The target, an ester cyclase from the Terrabacteria group: MGTDIALRFYDVYNRQDVGLLDELLAADYVGEVNGTKIVGAAAAKEFIGAFLAGFPDVQYTVHDVVAQADKVVARWTATATHQGSFAGIEPTGKDVTMLGITIFQVAEGKIRGLWNNWDLFGLLQQLRSS

The starting nanobody (VHH): QVQLVESGGGLVQAGGSLRLSCAASGSISSDNVMGWYRQAPGKQRELVAAINNVGRTFYADSVKGRFTISRDNAKNTVYLQMNSLKPGDTAVYYCNLVGLVGALFVNYWGQGTQVTVSS

The site on the target took in helix residues A43, E46, F47 and A50, a helical stretch from L120 to R128, strand residues V33, T36, I38 and W118, and loop residues N34, G35, F86 to G88 and D119. The nanobody met it with all three CDRs and some framework. Numbering is sequential along each chain, so it does not follow an antibody scheme. Every structure and every verdict on binding here was computed, and none was measured.

## Design 1: D31R

D31R vs. the starting nanobody, the current lead at this point: a large predicted binding advantage to the lead. In CDR1, D31 had rested against target N34 and hydrogen-bonded to it. The arginine variant could not be placed reliably on the target, so its contacts were unknown. A long cation may have been a poor substitute for a short hydrogen-bond acceptor beside that amide.

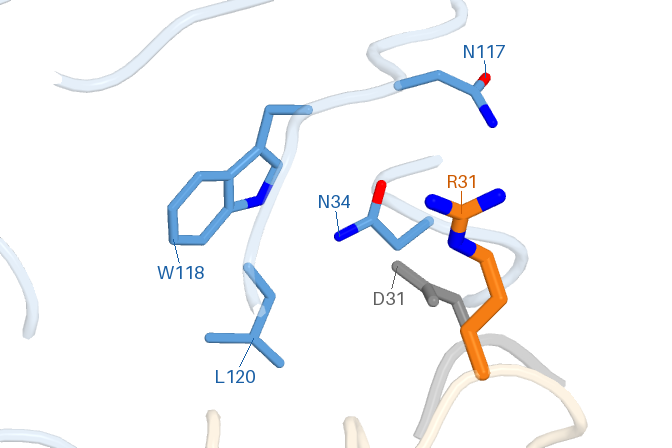
D31R near target N34, N117, W118 and L120, with the old side chain in gray, the new one in orange and target residues in blue. Each close-up shows one of several predicted models, with close polar atoms joined by dashes; the discussion ignores those that don't recur across predictions.

## Design 2: L100P

The predicted affinity of the L100P variant came out far behind the current lead's. L100, in CDR3, had lain against target T36 and F47. Proline kept T36 but no longer reached F47, and a new contact between binder F105 and target L120 did not make up for it. Losing leucine's reach to the aromatic ring probably hurt, and proline may also have constrained the loop unfavorably.

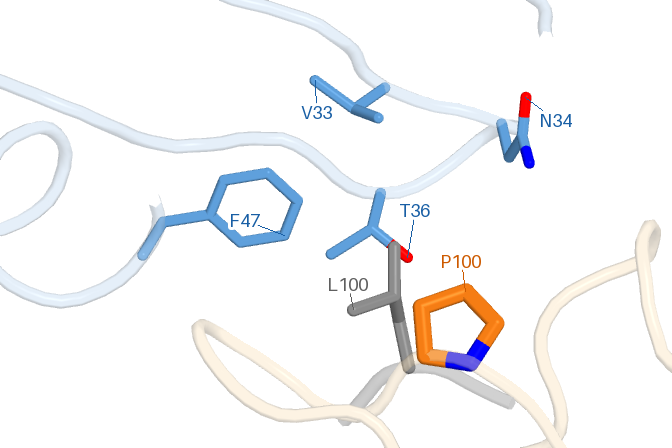
L100P with target V33, N34, T36 and F47.

## Design 3: N107H

With N107H, modelled binding was much weaker than that of the current lead. N107, late in CDR3, had sat against target A87 and hydrogen-bonded to its backbone. The variant gave no trustworthy complex, so I can only suggest that a rigid imidazole ring was too bulky this close to the target loop.

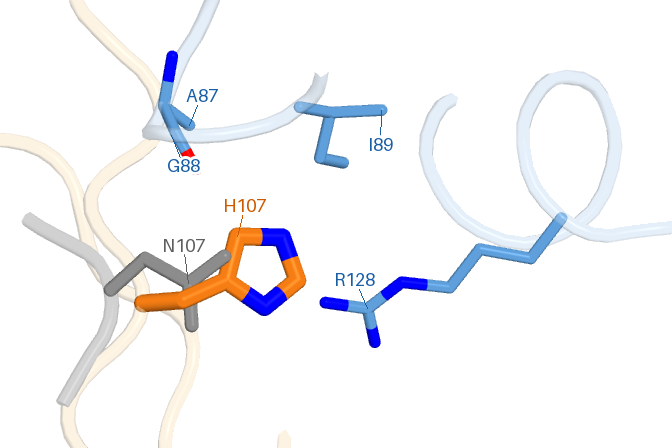
N107H, overlaid on the earlier design's complex, beside target A87, G88, I89 and R128.

## Design 4: V33I

Carrying V33I, the nanobody was expected to be a weaker binder than the current lead. Its CDR1 valine had touched target F121 and L124. Isoleucine touched L120 and F121 instead, and binder F105 also picked up L120. Both side chains suit a hydrophobic patch, so the cost was presumably one of shape, with the larger residue trading away the fit against L124.

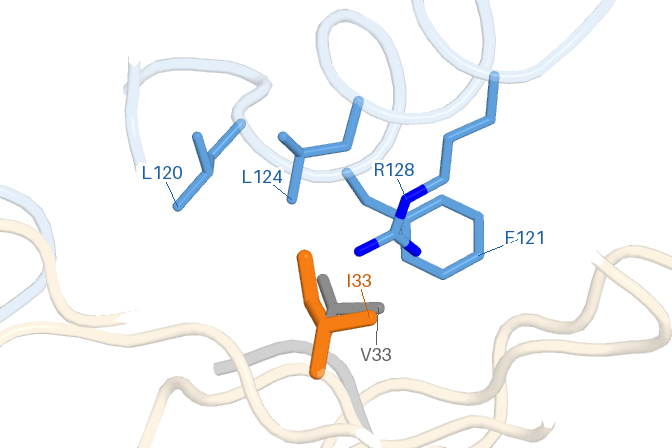
V33I among target L120, F121, L124 and R128.

## Design 5: G102V and F105R

The G102V plus F105R variant looked, in the prediction, like a far worse binder than the current lead. In CDR3, G102 had only grazed target T36 and I38, whereas F105 had nestled among target F47, F86, A87 and W118. No dependable arrangement emerged for the variant. A charge in that aromatic pocket was the obvious suspect, but valine could also have distorted the loop, and the two effects could not be separated.

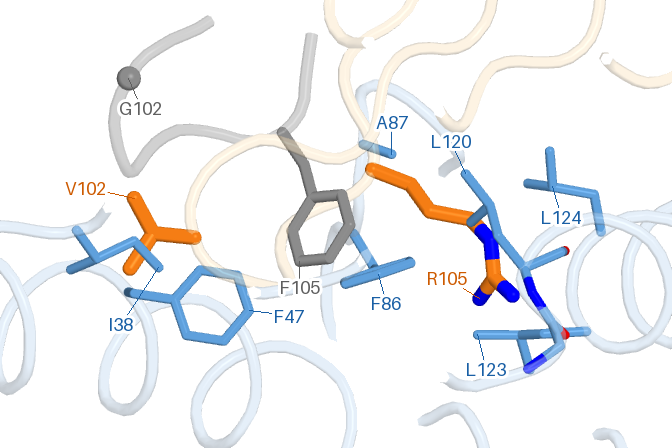
G102V and F105R, overlaid on the earlier design's complex, with target I38, F47, F86, A87, L120 and neighbors.

## Design 6: I51M

With I51M in place, the nanobody was predicted to bind about as well as the current lead. This CDR2 position only brushed target F121, whether isoleucine or methionine. Exchanging hydrophobic residues of similar size at such a marginal contact apparently mattered little, and I51 stayed.

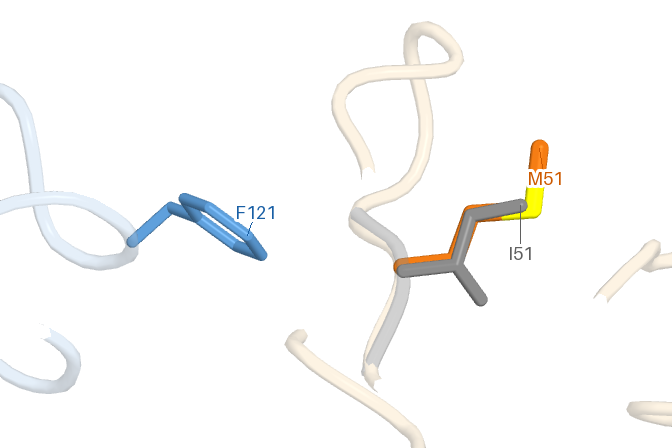
I51M next to target F121.

## Design 7: D31T

D31T vs. the current lead: the computed advantage went to the lead. Threonine still lay against target N34, but its hydrogen bond went to that residue's backbone, unlike the aspartate's. Together with D31R, this suggested that the loop favored the carboxylate's particular geometry or charge over polarity alone.

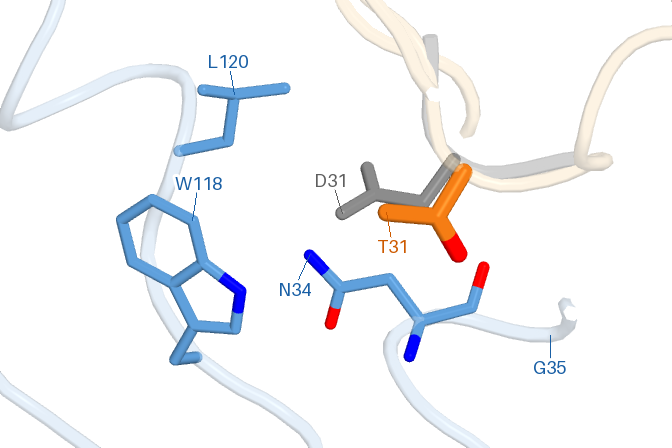
D31T with target N34, G35, W118 and L120.

## Design 8: F58E

The modelled affinity of the F58E variant came out ahead of the current lead's. F58, in CDR2, had simply leaned on target Q125. Glutamate kept that contact, reached F121 and formed a salt bridge with target R128. Binder R56 also gained a hydrogen bond to Q125, while binder N96 lost its bond to R128. An acid plausibly suited this polar, positively charged end of the helix better than a phenyl ring did. This design became the current lead.

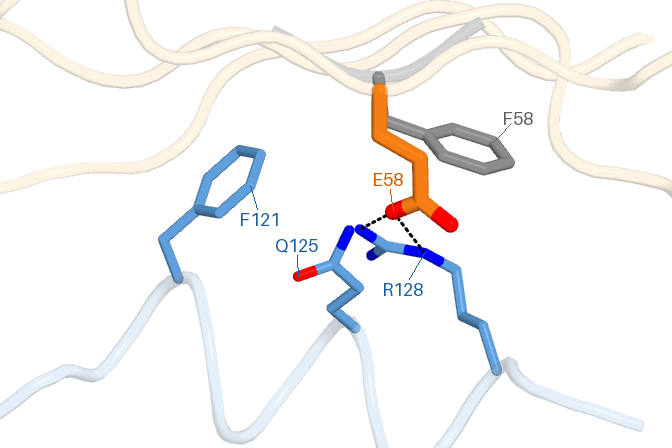
F58E with target F121, Q125 and R128.

## Design 9: R56Y

For R56Y, predicted binding was weaker than that of the current lead. R56, in CDR2, had made a salt bridge with target D119, hydrogen-bonded to Q125 and lain against F121. Tyrosine preserved only the F121 contact. The likely lesson was that arginine's charged tip mattered, and that a ring beside F121 could not replace it.

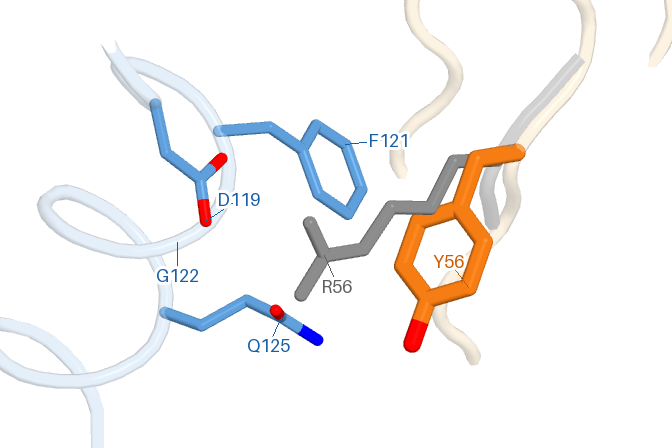
R56Y with target D119, F121, G122 and Q125.

## Design 10: S30I and N107G

Carrying S30I and N107G, the nanobody was predicted to be a stronger binder than the current lead. In CDR1, S30 had made no lasting contact, and isoleucine only skimmed target G35 and T36. At 107, the asparagine's hydrogen bond to the backbone of target A87 gave way to one directly between the two backbones. Elsewhere, binder A50 gained contact with target F121, A103 with target E46, and F105 with target L120.

Removing the side chain may have let CDR3 settle closer, which would fit the poor showing of histidine, though this design alone could not apportion credit. Both changes were carried forward in the new lead.

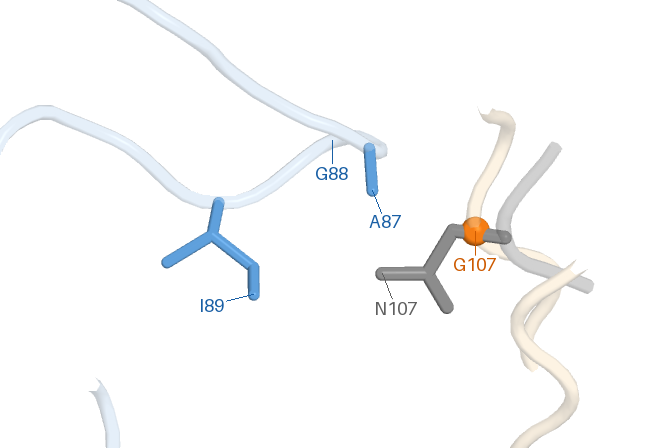
N107G beside target A87, G88 and I89.

## Design 11: A103V

The A103V variant looked like neither a better nor a worse binder than the current lead in the prediction. By now A103, in CDR3, sat against target E46 and F47. Valine kept both and added I38, but its neighbor in the binder, L104, lost touch with E46. The gain and loss may have cancelled, and alanine was retained.

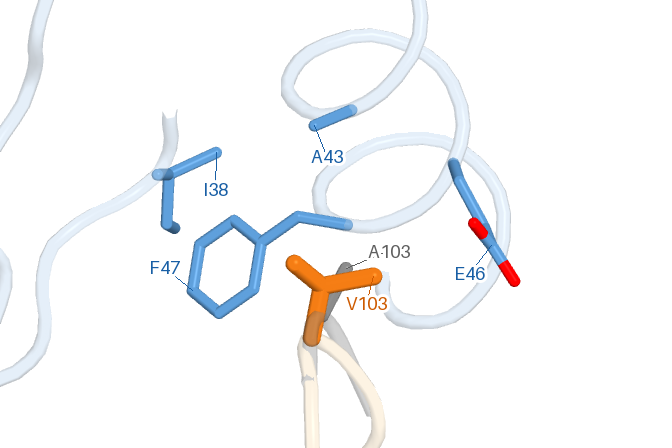
A103V with target I38, A43, E46 and F47.

## Design 12: F105Y

With F105Y in place, the nanobody was expected to bind better than the current lead. Tyrosine kept all of phenylalanine's contacts, with target F47, F86, A87, W118 and L120, and added a hydrogen bond to W118. A hydroxyl in a hydrophobic pocket usually pays off only if it finds a partner. Here it appeared to find one without displacing the ring, and this design took over as the current lead.

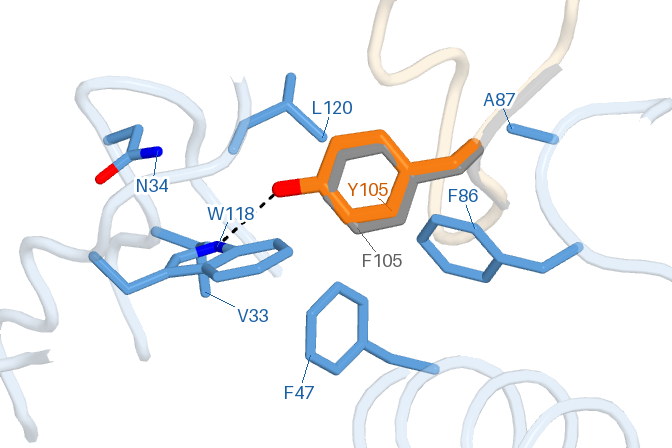
F105Y among target F47, F86, A87, W118, L120 and neighbors.

## Design 13: L100K and G102K

L100K plus G102K vs. the current lead: a large modelled advantage to the lead. K100 kept target T36 and hydrogen-bonded to the backbone of target V33, but lost F47. K102 found no stable partner, where glycine had lightly touched T36 and I38. Binder A103 also gave up target E46 and gained I38. The loss of F47 echoed L100P and suggested a need for hydrophobic reach at 100, although the second lysine may have shared the blame.

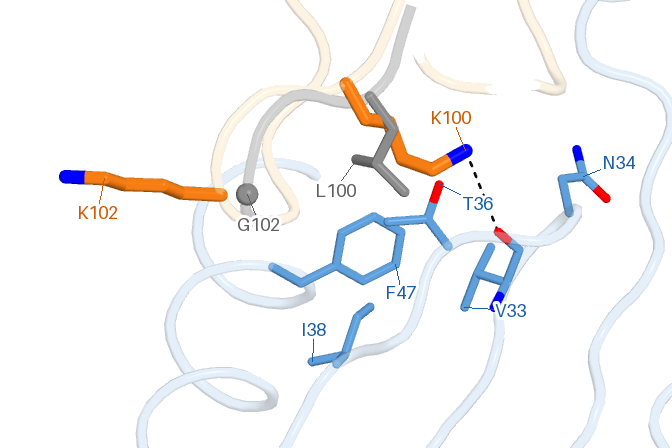
L100K and G102K with target V33, N34, T36, I38 and F47.

## Design 14: I30S

The computed affinity of the I30S variant came out about even with the current lead's. Restoring serine removed only the faint contact with target G35 and T36. Position 30 therefore seemed to contribute little, pointing to N107G as the likely source of the gain in design 10. The lead kept I30.

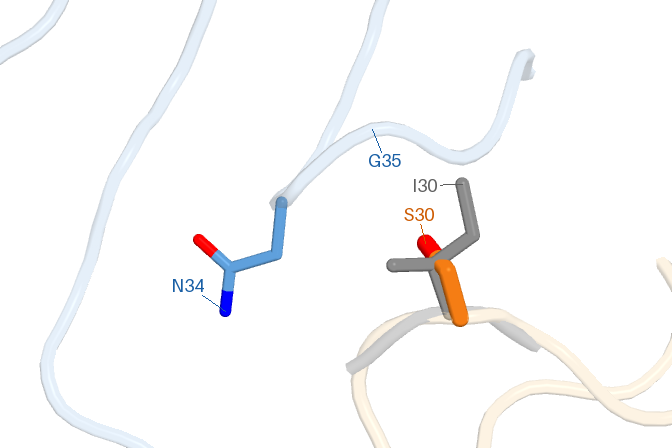
I30S near target N34 and G35.

## Design 15: L104F and Y105L

With L104F and Y105L, predicted binding was far weaker than that of the current lead. F104 kept leucine's contact with target E46 and added target A50. L105 still touched F86, A87, W118 and L120, but lost both F47 and the hydrogen bond to W118. Leucine probably underfilled the aromatic pocket, though a cost from the bulkier residue at 104 could not be excluded.

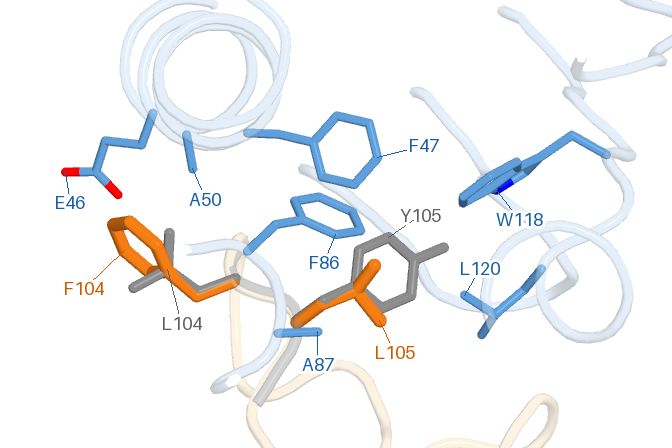
L104F and Y105L with target E46, F47, A50, F86, A87, W118 and L120.

## Design 16: D31Q and G107R

Carrying D31Q and G107R, the nanobody was expected to be a weaker binder than the current lead. Q31 still touched target N34 but made no hydrogen bond to it. R107 lay against target G88 and I89, and the backbone bond to A87 was gone. Framework Y37 of the binder also lost its hydrogen bond to target R128. Either change could have been responsible, since earlier designs had shown both positions to be sensitive.

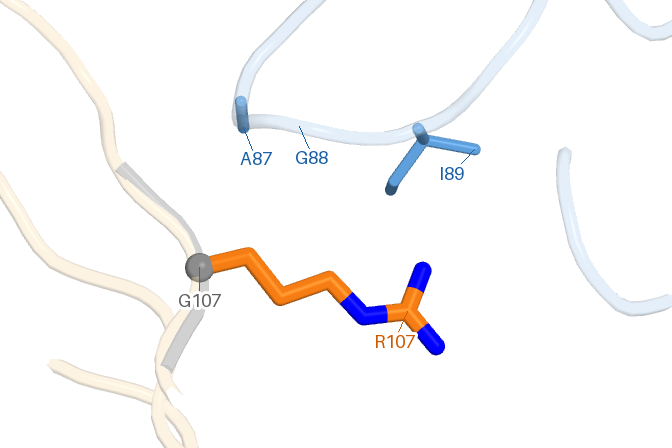
G107R beside target A87, G88 and I89.

## The resulting nanobody

The best overall was design 12, which carried S30I, F58E, F105Y and N107G: QVQLVESGGGLVQAGGSLRLSCAASGSISIDNVMGWYRQAPGKQRELVAAINNVGRTEYADSVKGRFTISRDNAKNTVYLQMNSLKPGDTAVYYCNLVGLVGALYVGYWGQGTQVTVSS

It was predicted to bind far better than the starting nanobody, and its interface was modelled with confidence.

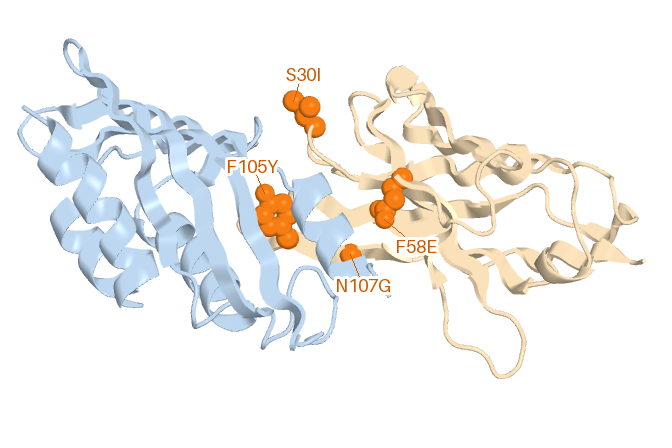
The whole final complex, with the target in pale blue, the binder in pale orange and side chains that differ from the start as orange spheres.

## What the target wanted

The predictions favored a hydrophobic core built on CDR3. Binder position 105 did best with an aromatic ring among target F47, F86, A87, W118 and L120, especially tyrosine with its bond to W118. Leucine at 100 reached F47, and glycine at 107 allowed backbone pairing with A87. Against the target's F121 and L124, valine at binder position 33 was preferred to isoleucine.

Around that core, they favored matched polar partners: binder D31 for target N34, R56 for D119 and Q125, and E58 for R128, which framework Y37 also bonded. Binder positions 30, 51 and 103 tolerated the changes tried.

The predictions argued against proline at 100, bulky side chains at 107, and replacing D31 or R56. Positive charges at 100, 102 or 105 and a non-aromatic residue at 105 also looked worth avoiding, though that evidence came only from paired changes.